# Editing an antibody Fv against a PemK/MazF family toxin

The target was a PemK/MazF family toxin from a type II toxin-antitoxin system of Phascolarctobacterium, possibly a single domain of the protein.

Target sequence: MVIKKWQIYTLNLNPVIGSEQSGTRPAIVVSSNSVNHLHQVTILPITSVKTVNPTIYPNEVYLPKEASHLSKDSIVLAHQIRTIDKRRLMTFVGTLTDEKLTAQITEAIAYQLGE

Starting Fv, heavy and light chains: VH: QVQLTESGPGLVAPSQSLSITCTVSGFPLIMYNIHWVRQPPGKGLEWLVVIKNSGRKIYNSALKSRLSISKDNSKSQVFLKMNSLQTDDTAMYYCARGKLLGYWGQGTTLTVSS VL: DIELTQSPATLSVTPGDSVSLSCRASQSIKFYLHWYQQKSHESPRLLIKYADDLLSGIPSRFSGSGSGTDFTLSINSVETEDFGMYFCQQSKSSRLTFGGGTKLEIK

Computed backbone of the complex, before any changes:
Amino acid sequence: MVIKKWQIYTLNLNPVIGSEQSGTRPAIVVSSNSVNHLHQVTILPITSVKTVNPTIYPNEVYLPKEASHLSKDSIVLAHQIRTIDKRRLMTFVGTLTDEKLTAQITEAIAYQLGE
Amino acid sequence: QVQLTESGPGLVAPSQSLSITCTVSGFPLIMYNIHWVRQPPGKGLEWLVVIKNSGRKIYNSALKSRLSISKDNSKSQVFLKMNSLQTDDTAMYYCARGKLLGYWGQGTTLTVSS
Amino acid sequence: DIELTQSPATLSVTPGDSVSLSCRASQSIKFYLHWYQQKSHESPRLLIKYADDLLSGIPSRFSGSGSGTDFTLSINSVETEDFGMYFCQQSKSSRLTFGGGTKLEIK
């Protein structure tokens, strides 16, 4: 299976500890394709929007369902960045191709890392 | 509700220093970037500096030698200092929040005059 | 630093007219171009981010287009509340710059 940057998969994040994002949920691959052929990939978990007009923090990105191929409008969580074994990946959902959204996700990762 | 409020001396003599404060409320300062932007009377906007959430600072290259920025997260305050003021530093000074300048204060006027 | 040149400097129109404001960058800034409105005695207000993304609460008569070096803000059927200054701003560089502005005034 070829895993590429900006692909969205469902995956199981368990086991986890504390406030780490858990459970089976969508995530977006943010690691470089030059390393995605190895055993591990780096992902950001995605959570569904739960309220009208949610607060989007600088380390988060609003992700419209039309751009994500998900059933709901969602939030990408750069503060939950995680490198995982590819065996955690389950179902391919789609690829994020909107360059303005991928730029915003890159900026949210930089924010999380203090860049 | 997000608010930013600038406060400063109003009138300063040439060659003196400016000190102005941006006081924020409705959000934790530690989580956001804060910018300073000025506007001379009847003229356009000039970006001055950002202090990032991390504490990193990026300055307008033409003004870098005269500017400094700092913040106190516990007081929700950002401080701008500008040295060696001249009459062409007369402007409205704004603080603004975000990666993009989505939230602005009302501004504070600085007049540099003898 | 990246320079932004706005034209025209002043645009005189009657309410109901449709207008276009130009912003040209000194080098490619891709889609990292944002538009602000400033009414008399007010702070600037972000209208459009990333060339063409309207912010929530901005009337649909506003639109943005362009990429690279040439960008346009369009207003379909100008209303009386639209008169004021319009500025473009780039975020391609970590050092932000604004254009010189276009004044939209009543004819």

The site combined a helical stretch (Glu99, Lys100, Ala103, Gln104, Glu107, Tyr111) with loop residues Tyr57, Pro58, Gly114 and Glu115. Numbering is sequential along each chain. Antibody residues are marked heavy or light, and unmarked residues are the target's. Every structure and outcome here came from a model's prediction, and none from a laboratory measurement.

Each variant was built on, and compared with, the reference: the leading design at that point, initially the starting Fv.

## Variant 1: heavy K99R, light D52S

Heavy K99R with light D52S came out level in the prediction. In CDR-H3, heavy Lys99 had rested against Pro58 and Tyr111 and hydrogen-bonded to the Pro58 backbone. Arginine exchanged these contacts for a salt bridge to Glu107. In CDR-L2, light Ser52 replaced a salt bridge to Lys100 with a hydrogen bond. Gains and losses may have cancelled, and the reference stayed.

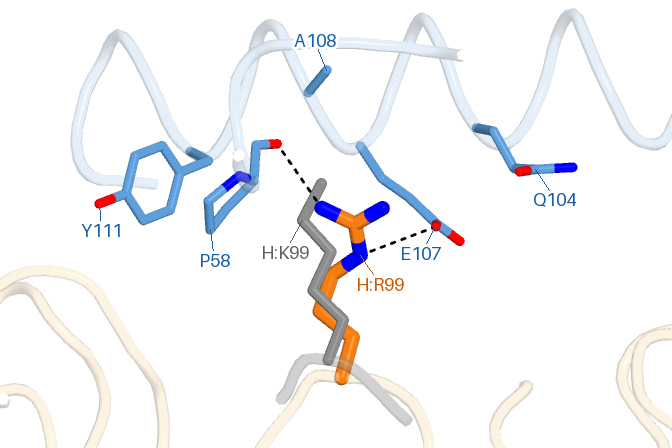
Heavy K99R near Pro58, Glu107 and Tyr111, with the old side chain gray, the new one orange and target residues blue. Here and below, any dashes link polar atoms that lie close in one sampled model; the text follows the consensus of the predictions, so the two can differ.

## Variant 2: heavy N53T, light Y50F, light D53E

Together, heavy N53T, light Y50F and light D53E were expected to hurt. Heavy position 53, in CDR-H2, lost its hydrogen bond to Tyr111. Light Phe50, lacking a hydroxyl, lost the bond to Glu107, and the longer light Glu53 gave up the Lys100 salt bridge. Heavy Lys99 also left Pro58 and Tyr111. Conservative edits had thus removed polar contacts across the site.

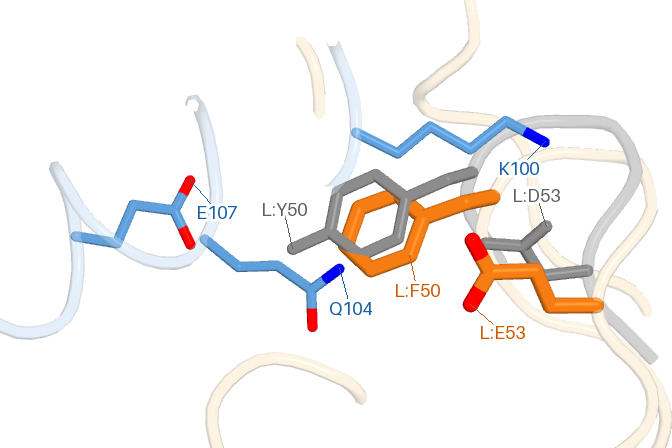
Light Y50F and D53E beside Lys100, Gln104 and Glu107.

## Variant 3: heavy M31W, heavy N53V, light D52F

With heavy M31W, heavy N53V and light D52F, the design fell far behind in the prediction. The model could not place it reliably. The original residues had contacted Tyr57, Tyr111 and Lys100, so added bulk or lost polar partners could have been responsible.

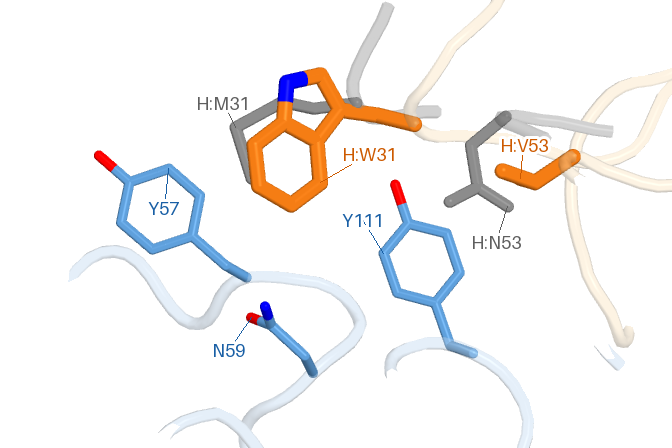
Heavy M31W and N53V with Tyr57, Asn59 and Tyr111.

## Variant 4: heavy I30A, N33R, N53H

Heavy I30A, N33R and N53H came out ahead in the prediction and became the reference. Heavy His53 lay against Tyr111 and hydrogen-bonded to its backbone, a dual role suited to a polar ring. In CDR-H1, heavy Ile30 had only grazed Tyr111, and neither heavy Ala30 nor heavy Arg33 made lasting target contact. Elsewhere, light Tyr50 gained a backbone hydrogen bond with Lys100, while heavy Lys99 released Pro58 and Tyr111. This variant alone could not apportion the credit.

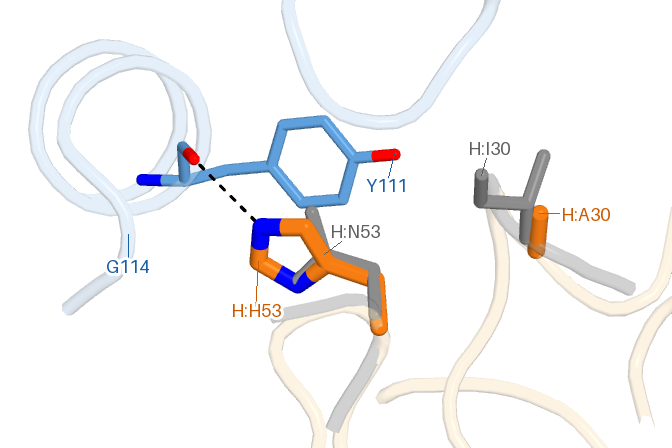
Heavy N53H and I30A near Tyr111 and Gly114.

## Variant 5: heavy S54T

Heavy S54T was expected to help, and it was carried forward. Both serine and threonine sat against Gly114 from CDR-H2. The extra methyl group may have fitted more snugly against a residue with no side chain, though the contacts showed no difference.

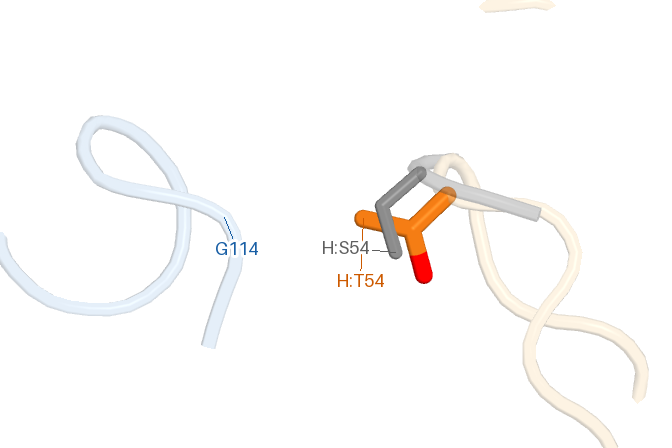
Heavy S54T next to Gly114.

## Variant 6: heavy H53N

Heavy H53N, a return to the starting residue, came out behind in the prediction. Asparagine still touched Tyr111 but lacked the hydrogen bond to its backbone. This isolated edit showed that the model preferred histidine here, plausibly for that bond, and heavy His53 stayed.

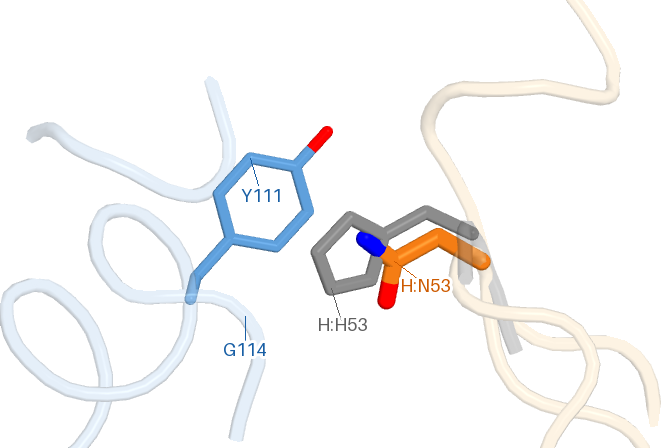
Heavy H53N beside Tyr111 and Gly114.

## Variant 7: heavy Y32I, light Y50G, light D52S

The combination of heavy Y32I, light Y50G and light D52S was expected to hurt badly. Heavy Ile32 lost the tyrosine's contact with Pro58. Light Gly50 kept the backbone hydrogen bond with Lys100 but had no ring to lay against Lys100 and Gln104. Light Ser52 again traded a salt bridge for a hydrogen bond. The lost aromatic surfaces seemed the likelier cause.

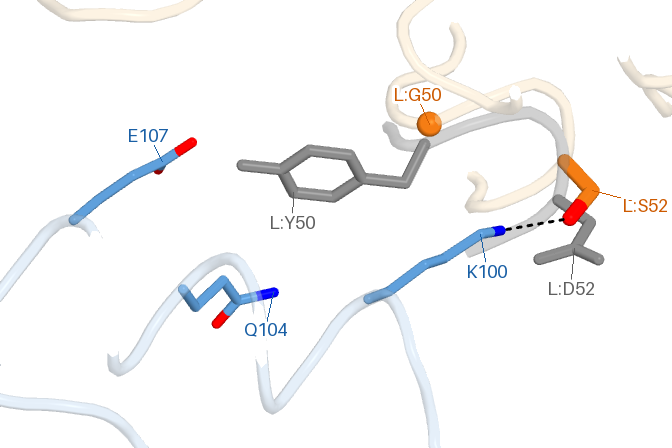
Light Y50G and D52S near Lys100, Gln104 and Glu107.

## Variant 8: light F31S, D52N

Light F31S and D52N left the design far behind in the prediction. No dependable binding arrangement emerged. In CDR-L1, light Phe31 had covered Glu99, Lys100 and Ala103, a patch probably too wide for serine. Asparagine also removed a charge that had paired with Lys100.

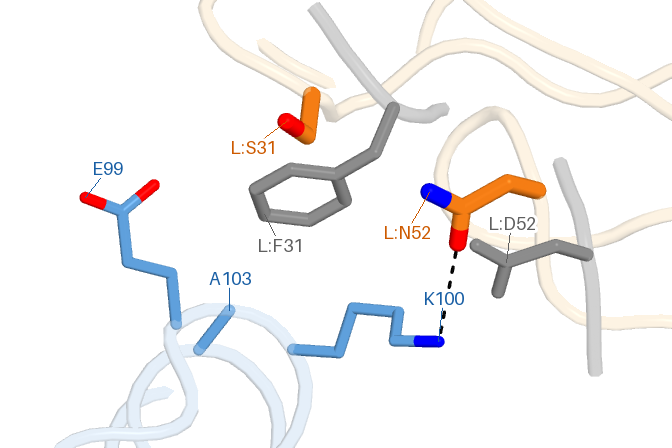
Light F31S and D52N with Glu99, Lys100 and Ala103.

## Variant 9: light F31I

On its own, light F31I was expected to hurt. Isoleucine touched Glu99 and Lys100 but missed Ala103. Salt bridges from light Lys30 to Glu99 and light Asp53 to Lys100 disappeared, although light Tyr32 now met Ala103 and light Tyr50 bonded to Glu107. Hydrophobicity alone apparently could not replace the flat ring.

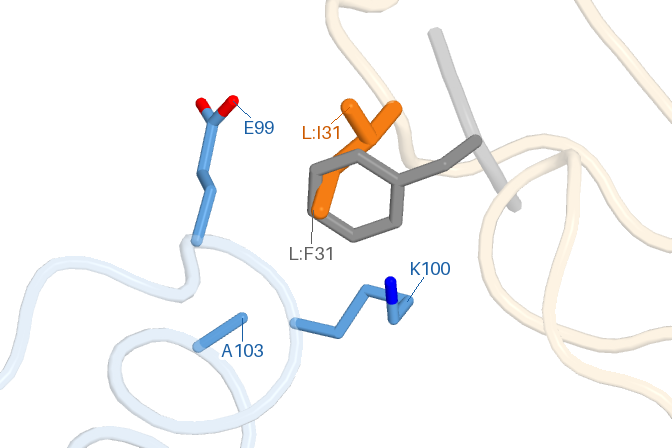
Light F31I against Glu99, Lys100 and Ala103.

## Variant 10: heavy M31W, heavy H53I, light Y50D

A large setback was predicted for heavy M31W, heavy H53I and light Y50D. Heavy Trp31 kept the backbone hydrogen bond with Tyr111 but lost Tyr57. Heavy Ile53 touched Tyr111 without bonding to it, and light Asp50 held Lys100 but lost Gln104. A new salt bridge from heavy Lys99 to Glu107 evidently did not compensate.

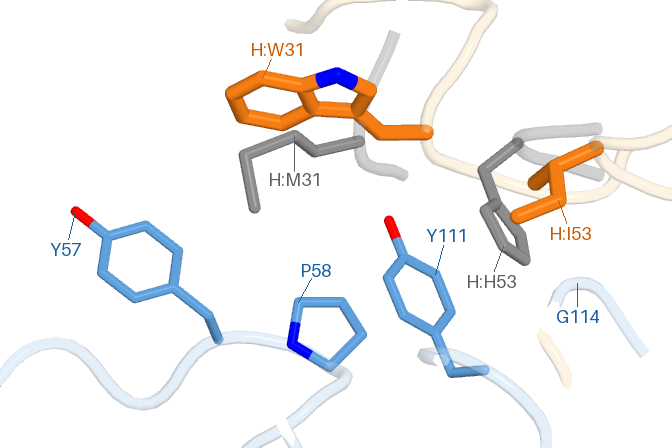
Heavy M31W and H53I among Tyr57, Pro58, Tyr111 and Gly114.

## Variant 11: heavy K99R, light D52S

Heavy K99R and light D52S, the pair from variant 1, came out ahead in the prediction and entered the reference. Heavy Lys99 had by now been merely resting against Glu107. Arginine kept that contact and added a salt bridge, while light Ser52 hydrogen-bonded to Lys100 in place of the aspartate's salt bridge. The outcome may have differed this time because heavy position 99 had no Pro58 or Tyr111 contacts left to sacrifice. Neither edit was tested alone.

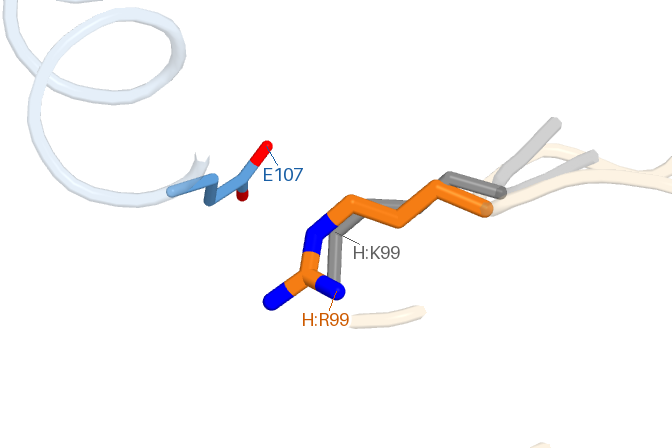
Heavy K99R beside Glu107.

## Variant 12: heavy G102D

Heavy G102D made no appreciable difference in the prediction and was not kept. Neither residue at this CDR-H3 position engaged the target, so the new charge had no partner there.

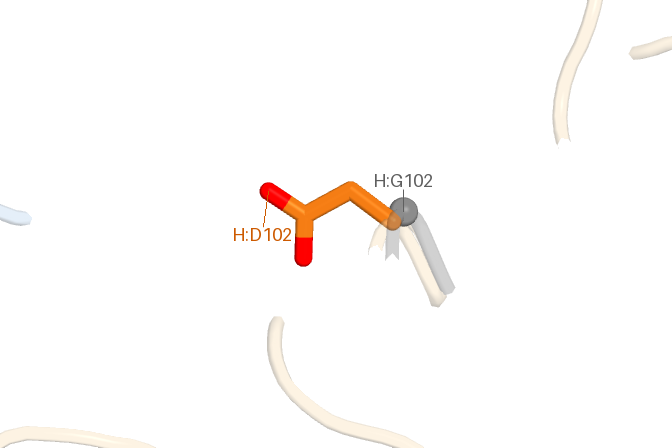
Heavy G102D, with no target residue close enough to draw.

## Variant 13: light F31L

Light F31L came out behind in the prediction. Like isoleucine, leucine reached Glu99 and Lys100 but not Ala103. Lys100 lost its polar bonds with light Tyr50, light Ser52 and light Asp53, despite gains between light Tyr50 and Glu107 and between heavy Lys52 and the Glu115 backbone. The phenylalanine ring may therefore have helped seat neighbouring CDR-L2.

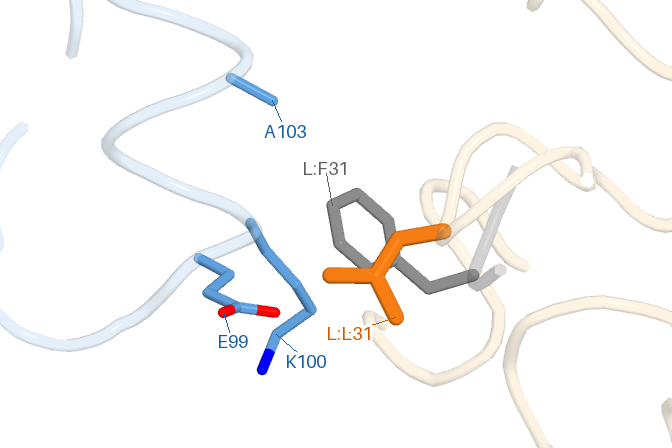
Light F31L against Glu99, Lys100 and Ala103.

## Variant 14: heavy Y32H, light F31Y, light Y32R

Heavy Y32H, light F31Y and light Y32R were expected to do considerable harm. The complex could not be modelled with confidence. The edits altered the rings facing Pro58 and the patch around Ala103, along with light Tyr32, which had only brushed Ala103 and Glu107. No single cause could be identified.

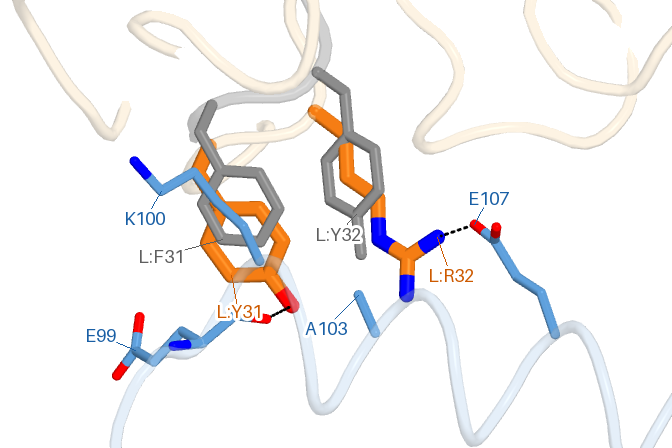
Light F31Y and Y32R near Glu99, Lys100, Ala103 and Glu107.

## Variant 15: heavy R56K, heavy G102D, light R95L

The prediction was essentially unchanged by heavy R56K, heavy G102D and light R95L, and the reference stood. These positions, in CDR-H2, CDR-H3 and CDR-L3, had no persistent target contact before or after.

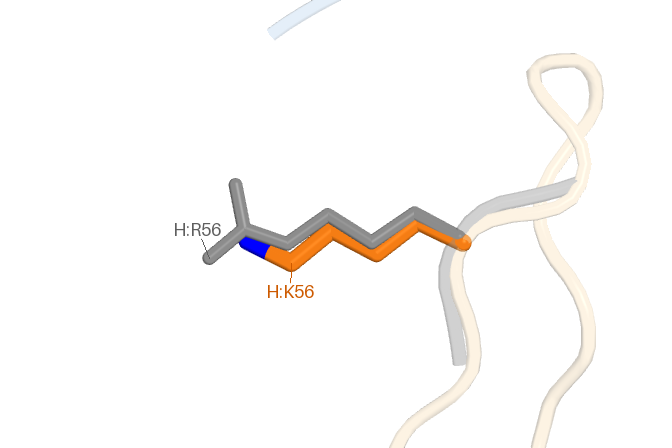
Heavy R56K, with no target residue near enough to show.

## Variant 16: light L55E, R95L

Light L55E with R95L finished about even with the reference in the prediction and was set aside. Both positions stayed clear of the target, which probably explained why the shift toward negative charge mattered so little.

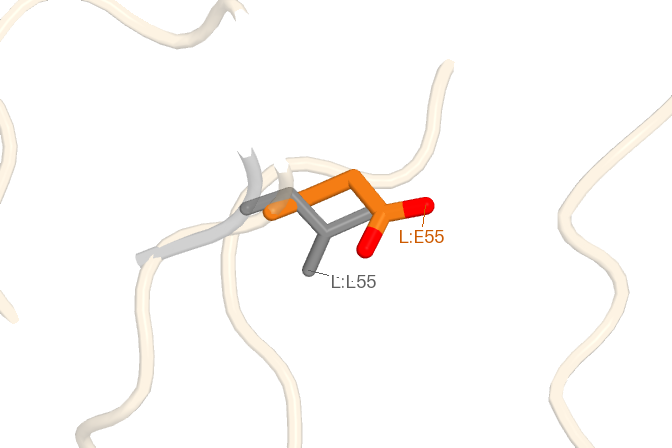
Light L55E, with no target residue within drawing distance.

## Variant 17: heavy R56K, light S91N

Heavy R56K and light S91N were expected neither to help nor to hurt, and were not adopted. Heavy Lys56 gained only a glancing contact with Gly114, while light position 91, in CDR-L3, remained unengaged.

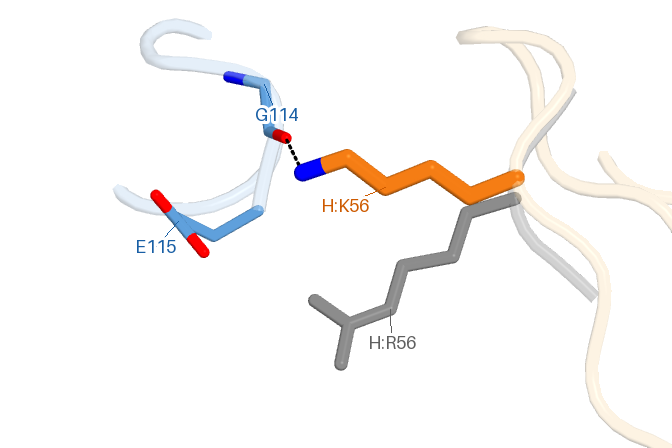
Heavy R56K near Gly114 and Glu115.

## Variant 18: light L55E

Light L55E alone tied with the reference in the prediction and was left out. Neither leucine nor glutamate at this CDR-L2 position held on to the target, in agreement with variant 16.

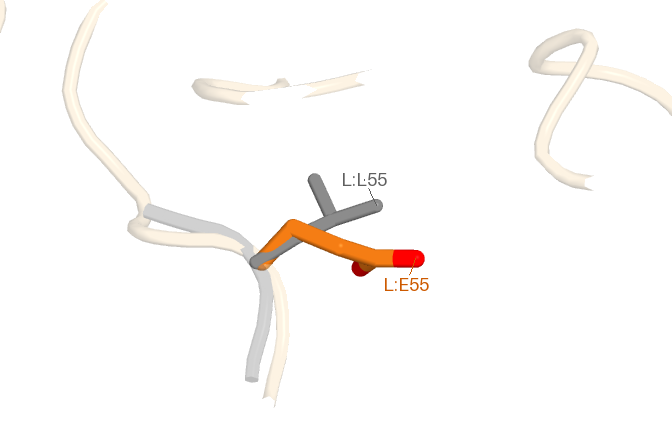
Light L55E, with no target residue close enough to appear.

## The final design

Variant 11 was the best overall, carrying heavy I30A, N33R, N53H, S54T and K99R with light D52S. It came out far ahead of the starting Fv in the prediction, with a confidently modelled interface.

Final sequences: VH: QVQLTESGPGLVAPSQSLSITCTVSGFPLAMYRIHWVRQPPGKGLEWLVVIKHTGRKIYNSALKSRLSISKDNSKSQVFLKMNSLQTDDTAMYYCARGRLLGYWGQGTTLTVSS VL: DIELTQSPATLSVTPGDSVSLSCRASQSIKFYLHWYQQKSHESPRLLIKYASDLLSGIPSRFSGSGSGTDFTLSINSVETEDFGMYFCQQSKSSRLTFGGGTKLEIK

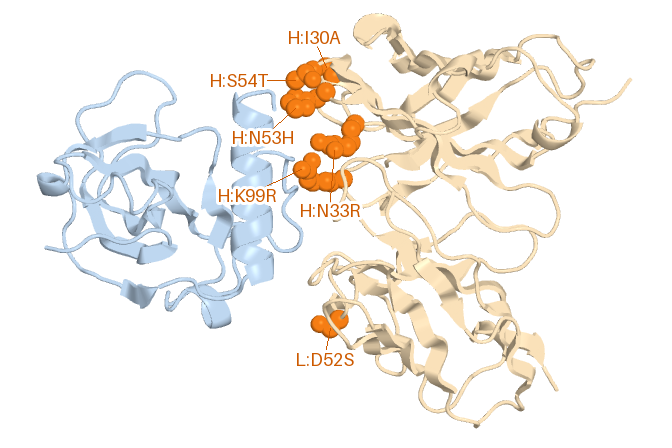
The whole final complex, with the target pale blue, the binder pale orange and side chains that differ from the start as orange spheres.

## What this target wants from a binder

On the light chain, the predictions favored phenylalanine at position 31, spanning Glu99, Lys100 and Ala103. Around Lys100 they favored light Tyr50, which also met Gln104, a small polar residue such as light Ser52, and the negative charge of light Asp53.

On the heavy chain, they favored histidine at position 53, able both to lie against Tyr111 and to bond to its backbone, and threonine at 54 against Gly114. Heavy Arg99 supplied a positive partner for Glu107, though it helped only in the later background and alongside light Ser52. Heavy Met31 and heavy Tyr32 covered Tyr57 and Pro58, and were replaced only in combinations, all of which fared poorly.

The predictions argued most directly against branched aliphatic residues at light 31 and asparagine at heavy 53. Combined edits also cautioned against tryptophan at heavy 31, nonpolar residues at heavy 53 and replacing light Tyr50. The edits tried at heavy 56 and 102 and light 55, 91 and 95, which had little or no target contact, offered no predicted gain.